The target was shikimate kinase from Acholeplasmataceae.

Target sequence: MRIYLIGMPYAGKTTIAQKLAQKLAFKAIDLDDYIEKKHKTSITDIFSKEGEKQFREYEKNALKEIITHNNIVISTGGGIVLSRENKFLMEGLIIYLDVSLENLERRKAKEEIRPLLKTKSLEELYQERRKYYYFFQTFIVDGNHSVDEVVKKIIKLLKDEDLYASANN

Starting minibinder sequence: MEFLNTEEGFERFERNLEAALERLARQGRERYTDKEFLAVAKEILTPEEFEAVRAFARNNPRAFRLFMAIARARRARQ

Computed backbone of the complex, before any changes:
Amino acid sequence: MRIYLIGMPYAGKTTIAQKLAQKLAFKAIDLDDYIEKKHKTSITDIFSKEGEKQFREYEKNALKEIITHNNIVISTGGGIVLSRENKFLMEGLIIYLDVSLENLERRKAKEEIRPLLKTKSLEELYQERRKYYYFFQTFIVDGNHSVDEVVKKIIKLLKDEDLYASANN
Amino acid sequence: MEFLNTEEGFERFERNLEAALERLARQGRERYTDKEFLAVAKEILTPEEFEAVRAFARNNPRAFRLFMAIARARRARQ
Repeated sequence: MRIYLIGMPYAGKTTIAQKLAQKLAFKAIDLDDYIEKKHKTSITDIFSKEGEKQFREYEKNALKEIITHNNIVISTGGGIVLSRENKFLMEGLIIYLDVSLENLERRKAKEEIRPLLKTKSLEELYQERRKYYYFFQTFIVDGNHSVDEVVKKIIKLLKDEDLYASANN
Repeated sequence: MEFLNTEEGFERFERNLEAALERLARQGRERYTDKEFLAVAKEILTPEEFEAVRAFARNNPRAFRLFMAIARARRARQ
């Protein structure tokens, strides 16, 4: 089974993916880290030197490669939904981590600025992307809680949908 | 699937996909096969949209079955 986490920058996708993978005895994959390792360069450098369009192609290719792995939790970049065909390359559950703009702003103040946030606000990105997160998602999970609480919500969701036993097999 | 990358193409696809799901629901079918869904989708989706959905079902059969199972479960809760 594959579980994809989507959502805004600062939604906590990587941290939640790591904790969820531990609970499921899965591996966690950060798709942006995967891309950086494959191309031996940072996301920031890809954007500045090769452009956003080229980065979106690298994202698409990474999604195609990831489907050879099983029993993984994948954290994705916030803009993965901008290429809408990516939905059809995500062979698994797509969980949208829904975090309020207020909490995203609070988290942003404590972290380094992401590349796209140098030219756009979180609100602008949310308004542009909201409908695509809803198009992509299999399930929506309230991410306005602690990591442990969000992970518990996801595990409960998997059990309630009769997916938890398949994830452990 | 370049049509999905324009606002107009995305919105049209979303409407047409929802219309196909609504037609299945109006037929009282909370349990339908992939073939039954694809038959309704072929009538409602444009040729490009239908080929995208059919290619998804062919190339990603596990993900397509999961999508269909979840769609059925959500409608059963309505």

All structures and binding effects described here were predicted by computation, and none was measured in an experiment.

When tryptophan was put in place of Phe67, in helix 4 of the binder, predicted affinity for the target rose. The starting design had no reliably modelled binding position, whereas the mutant settled with Trp67 against target Lys87 and Phe88. The larger indole ring probably covered more of the lysine's aliphatic stem and the neighbouring phenyl ring. This mutant became the current lead.

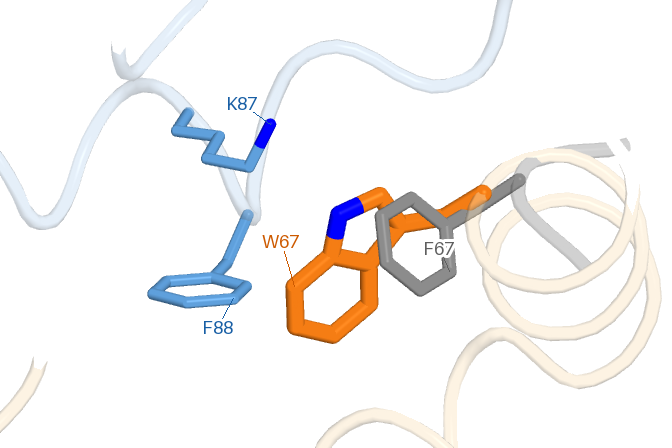
Tryptophan (orange) in place of binder Phe67 (gray), with target Lys87 and Phe88 in blue. Each close-up shows one of several predicted models, with close polar atoms joined by dashes; a bond that most other predictions lack is treated as absent in the text.

The mutant with glutamate in place of Phe56, in helix 3, was predicted to bind far worse and was dropped. Phe56 had rested against target Phe88, and after the substitution the binder could no longer be placed with confidence. A carboxylate is costly to bury and was probably a poor partner for that aromatic surface.

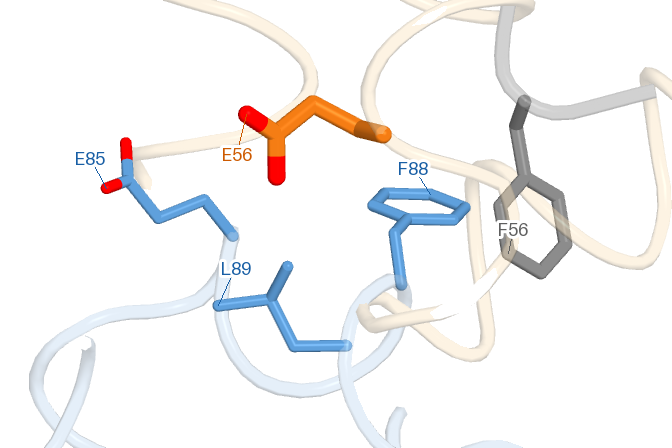
Glutamate in place of binder Phe56, overlaid on the earlier design's pose, with target Glu85, Phe88 and Leu89.

With leucine in place of Phe13, in helix 1, the binder was expected to bind less tightly than the current lead, which was retained. Phe13 had contacted both target Phe88 and Phe135, while the mutant had no dependable binding position. At this stage the interface may have been too marginal to tolerate a smaller side chain there.

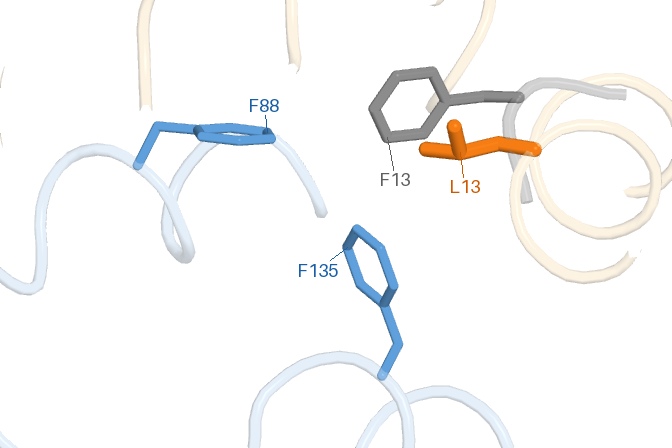
Leucine in place of binder Phe13, with target Phe88 and Phe135.

Asparagine in place of Ile70, in helix 4, strengthened predicted binding and was carried forward. Ile70 had lain against target Thr138, whereas Asn70 hydrogen-bonded to that residue's backbone, and the binder shifted on the target. Binder Leu66 moved from target Gly92 onto Thr138 and Phe139, and binder Asn60 gained a hydrogen bond to the Gly92 backbone. Binder Glu14 and Ala63 lost contact with target Phe135 and Glu91, respectively. The amide probably satisfied a backbone group that isoleucine could only cover, although the repositioning may also have contributed.

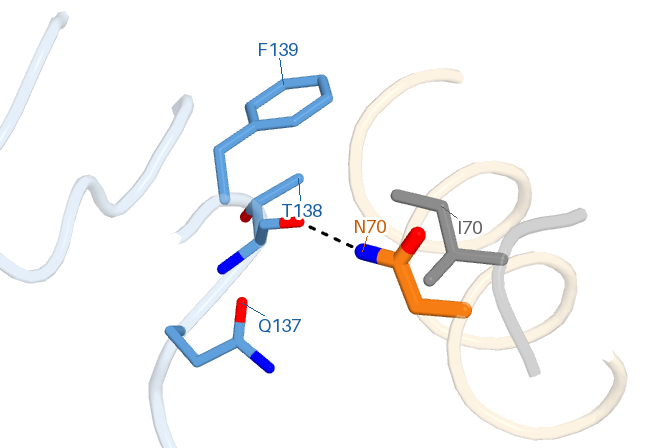
Asparagine in place of binder Ile70, with the earlier binder overlaid on the new pose, beside target Gln137, Thr138 and Phe139.

The next mutant, with arginine in place of Ala71 in helix 4, was classed as affinity-enhancing in the predictions and became the current lead. Ala71 had made no consistent contact, and Arg71 only grazed target Phe135. Elsewhere, binder Glu11 formed a salt bridge with target Lys131, binder Glu14 returned to Phe135, and binder Trp67 hydrogen-bonded to the Phe135 backbone. The bond from binder Asn60 to target Gly92 was lost. The benefit may therefore have been largely indirect.

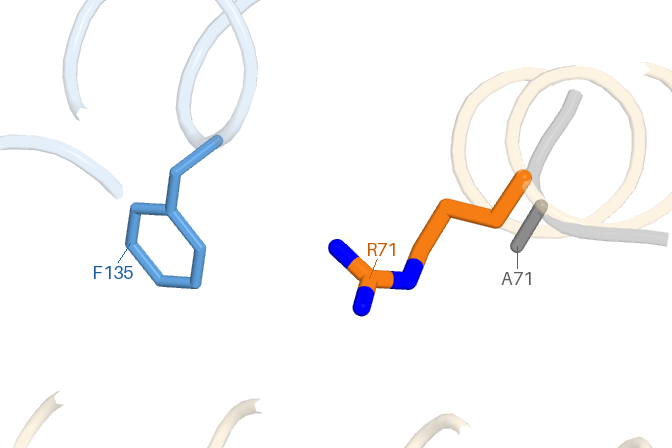
Arginine in place of binder Ala71, with target Phe135.

For phenylalanine in place of Tyr32, in a binder loop, the prediction was no appreciable difference in binding. Neither residue made lasting contact with the target, so removing the hydroxyl presumably left the interface alone. The substitution was not kept.

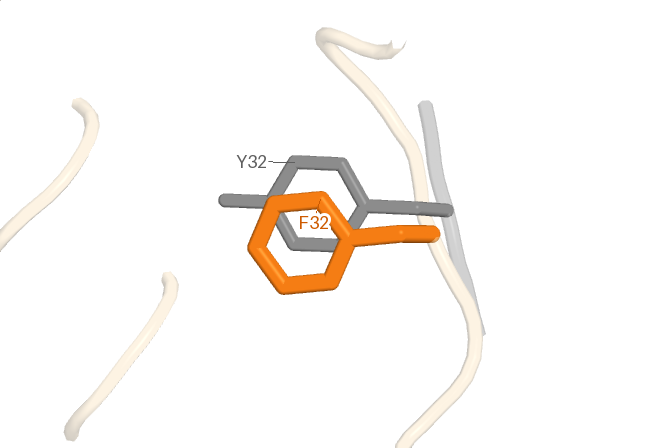
Phenylalanine in place of binder Tyr32, with no target residue near enough to be drawn.

When lysine was introduced in place of Asn59, in helix 3, computed affinity increased. Asn59 had no regular partner on the target, but Lys59 formed a salt bridge with target Glu91. The longer, positively charged side chain probably helped by reaching this acidic loop residue without displacing other contacts. This mutant became the current lead.

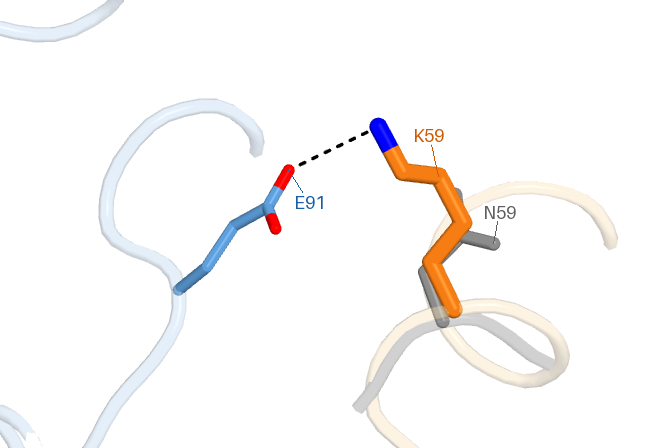
Lysine in place of binder Asn59, with target Glu91.

The mutant with arginine in place of Ala69 and leucine in place of Arg74, both in helix 4, showed neither gain nor loss in predicted binding and was set aside. Arg69 formed a salt bridge with target Glu161, where alanine had made no lasting contact. Leu74 lay against target Tyr134 but lacked the hydrogen bond that Arg74 had made to its backbone. Binder Asn70 also lost a hydrogen bond to target Gln137, so gains and losses may have cancelled.

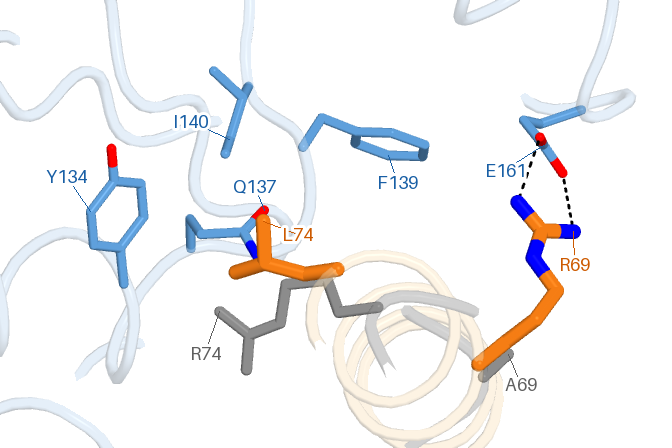
Arginine in place of binder Ala69 and leucine in place of Arg74, with target Tyr134, Gln137, Phe139, Ile140 and Glu161.

With glutamine in place of Leu4, in the N-terminal loop, and methionine in place of Arg74, the binder was predicted to bind less tightly, and neither substitution was kept. Leu4 had packed against target Arg84 and Phe88 and hydrogen-bonded to Arg84 through its backbone, whereas Gln4 only brushed target Arg84 and Glu85. Met74 gave up the bond to the target Tyr134 backbone for glancing contact with Tyr134 and Gln137. New packing of binder Leu17 and Arg71 against target Phe135 did not compensate. Loss of a hydrophobic anchor at position 4 was a plausible cause, but the substitutions were not tested separately.

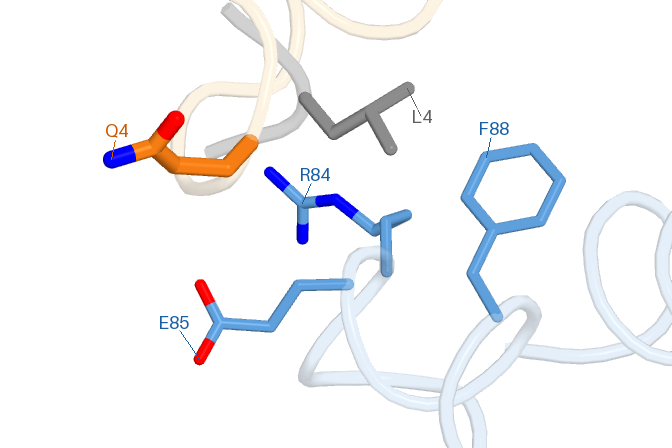
Glutamine in place of binder Leu4, with target Arg84, Glu85 and Phe88.

Arginine in place of Ala69, this time alone, left predicted binding essentially unchanged and was not adopted. The salt bridge to target Glu161 appeared again, and the hydrogen bond from binder Asn70 to target Gln137 again disappeared, suggesting an even exchange of polar contacts. The result also implied that Leu74 had mattered little in the earlier pairing.

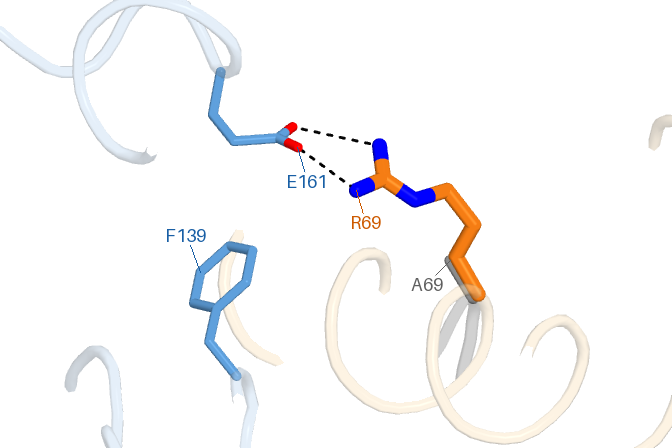
Arginine in place of binder Ala69, with target Phe139 and Glu161.

A mutant combining histidine in place of Phe10, in helix 1, with aspartate in place of Asn70 was predicted to be affinity-reducing and was discarded. Phe10 had nestled among target Arg84, Lys131, Tyr132 and Phe135, whereas His10 reached only Tyr132 and Phe135. Asp70 kept the hydrogen bond to target Gln137 but lost that to the Thr138 backbone, possibly because a carboxylate cannot donate one. Binder Trp67 left target Phe88, while binder Phe56 gained contact with target Lys87. Either substitution could have caused the decline.

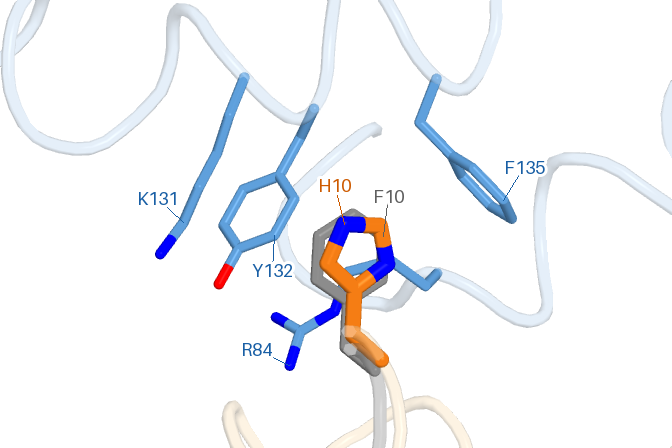
Histidine in place of binder Phe10, with target Arg84, Lys131, Tyr132 and Phe135.

For histidine in place of Asn16, in helix 1, the computed result was no real difference. Neither side chain engaged the target consistently, so the imidazole apparently had nothing to add. The current lead kept Asn16.

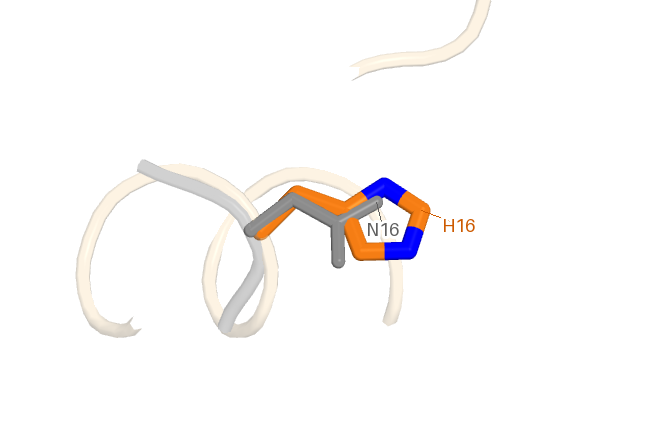
Histidine in place of binder Asn16, with no target residue close enough to be shown.

When tyrosine was put in place of Phe13, predicted affinity fell sharply, and the mutant was rejected. Tyr13 still lay against target Phe88 and Phe135, but binder Trp67 lost its contact with Phe88. The added hydroxyl may have crowded this hydrophobic cluster or been buried without a partner, although the contact changes alone did not explain so large a loss.

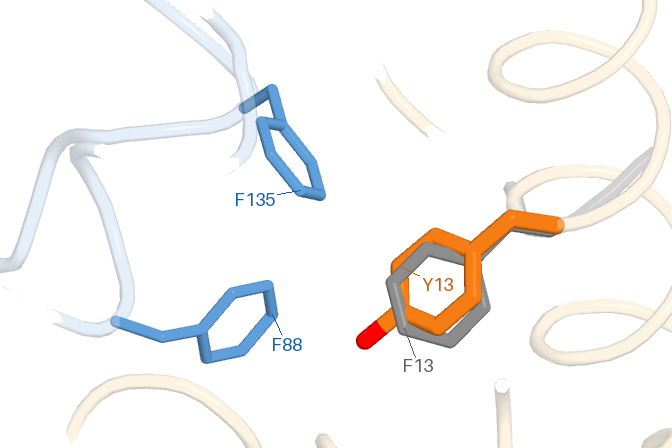
Tyrosine in place of binder Phe13, with target Phe88 and Phe135.

The mutant with leucine in place of Phe10 was modelled as a worse binder and was dropped. Like histidine, leucine kept contact with target Tyr132 and Phe135 but not with Arg84 or Lys131. The backbone of binder Thr6 also lost its hydrogen bond to Arg84. Binder Glu7 gained a salt bridge with Arg84 and contact with Tyr132, which did not make up the difference. The full phenyl ring was probably needed to span this site.

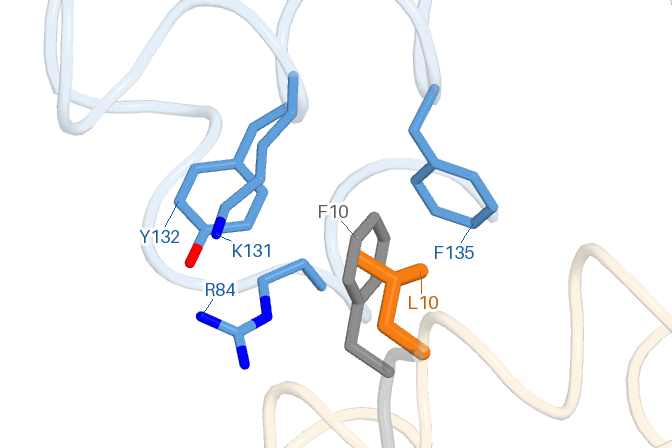
Leucine in place of binder Phe10, with target Arg84, Lys131, Tyr132 and Phe135.

With aspartate in place of Glu18, in helix 1, and arginine in place of Ala69, the binder was expected to bind more tightly, and both substitutions entered the current lead. As before, Arg69 paired with target Glu161 while binder Asn70 lost its bond to target Gln137. Because Arg69 alone had been neutral, the gain appeared to depend on Asp18, either by itself or in combination. Neither Glu18 nor Asp18 made lasting contact with the target, so the contacts did not explain the improvement.

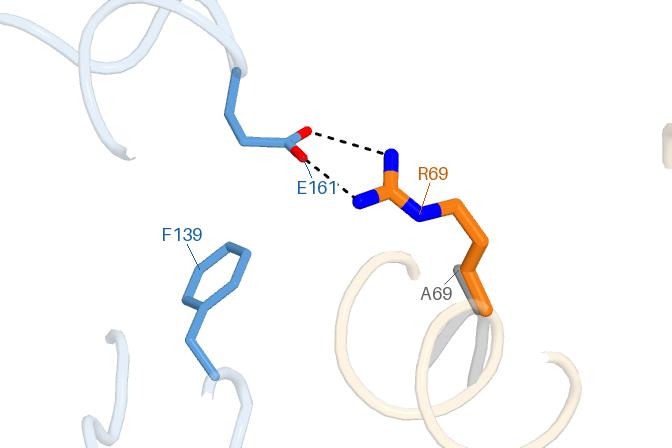
Arginine in place of binder Ala69, with target Phe139 and Glu161.

Leucine in place of Phe13, retested in the current lead, left predicted binding about the same and was not kept. This time Leu13 preserved the packing against target Phe88 and Phe135. Binder Asn5 gained backbone-mediated hydrogen bonding with target Arg84, and binder Val53 came into contact with Phe88. The more developed interface seemingly tolerated a smaller hydrophobic residue that the early one had not.

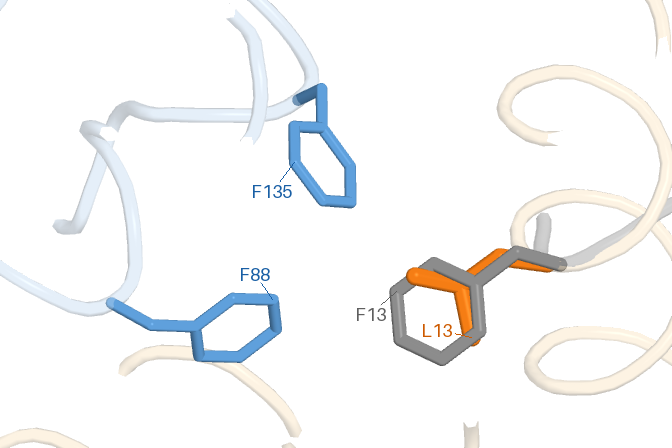
Leucine in place of binder Phe13, with target Phe88 and Phe135.

A mutant with aspartate in place of Glu14, in helix 1, and glutamine in place of Arg62, in helix 4, was classed as affinity-neutral in the predictions and was not carried forward. The shorter Asp14 only skimmed target Phe135, against which Glu14 had rested, while Gln62 maintained the contact with target Leu163. Binder Glu11 gained a salt bridge with target Lys131, which the current lead no longer showed, and binder Arg74 stopped packing against target Tyr134. These modest changes may have offset one another.

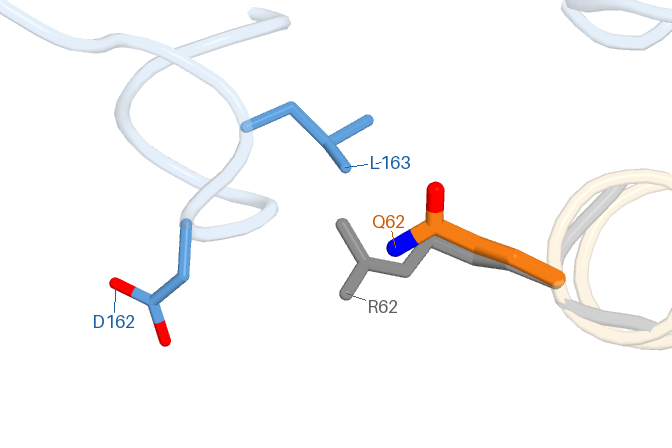
Glutamine in place of binder Arg62, with target Asp162 and Leu163.

For tyrosine in place of Asn60, in the loop before helix 4, the prediction was weaker binding, and Asn60 was retained. Both residues lay against target Glu91, and binder Arg62 even gained a hydrogen bond to the backbone of target Asp162. The contacts did not account for the loss, although a bulky ring may have fitted this turn poorly.

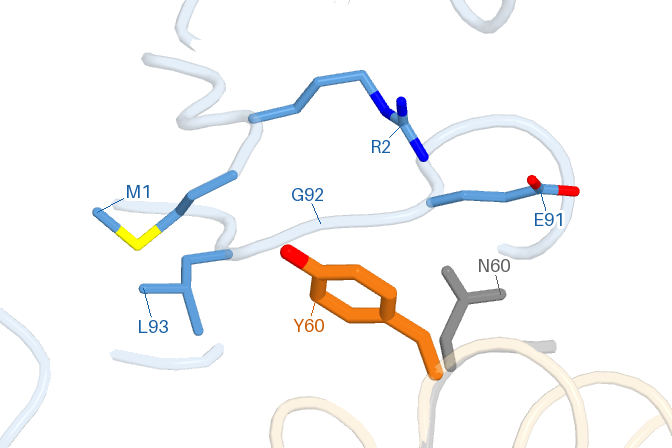
Tyrosine in place of binder Asn60, with target Met1, Arg2, Glu91, Gly92 and Leu93.

The best design overall carried Asp18, Lys59, Trp67, Arg69, Asn70 and Arg71. It was predicted to bind far better than the starting design, and its interface was modelled with confidence.

Final sequence: MEFLNTEEGFERFERNLDAALERLARQGRERYTDKEFLAVAKEILTPEEFEAVRAFARKNPRAFRLWMRNRRARRARQ

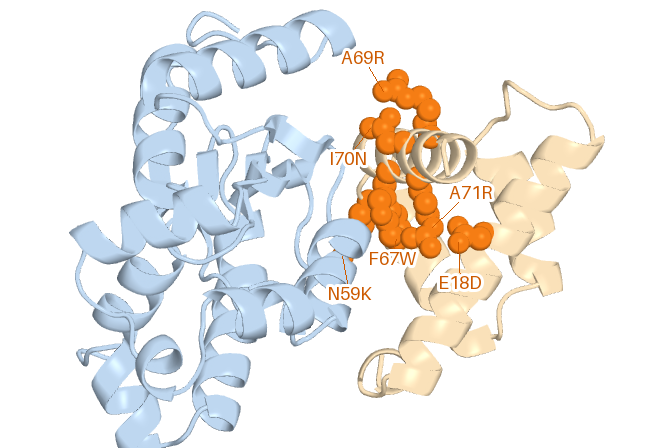
The final complex, with the target in pale blue, the binder in pale orange and the side chains that differ from the start as orange spheres.

Taken together, the predictions favored a binder that covered target Phe88 and Phe135 with hydrophobic, mostly aromatic side chains. Binder Trp67 reached both residues as well as target Lys87, and hydrogen-bonded to the Phe135 backbone. Phenylalanine was preferred at binder position 10, where it spanned target Arg84, Lys131, Tyr132 and Phe135, and at position 56, against Phe88. Position 13 needed a nonpolar side chain, with leucine matching phenylalanine only in the more developed interface. Binder Leu4 extended the patch over target Arg84 and Phe88.

Around this core, the predictions favored polar side chains matched to the target, notably asparagine at binder position 70 for the backbone of target Thr138. Lysine at position 59 helped when it first paired with target Glu91, although that salt bridge was not evident in the final complex. The salt bridge from binder Arg69 to target Glu161 brought no gain alone, while binder Arg71 and Asp18 (the latter alongside Arg69) were favored despite little or no direct contact. The substitutions to avoid were above all glutamate at binder position 56 and tyrosine at 13, followed by leucine at 10, tyrosine at 60, and the pairings of Gln4 with Met74 and His10 with Asp70.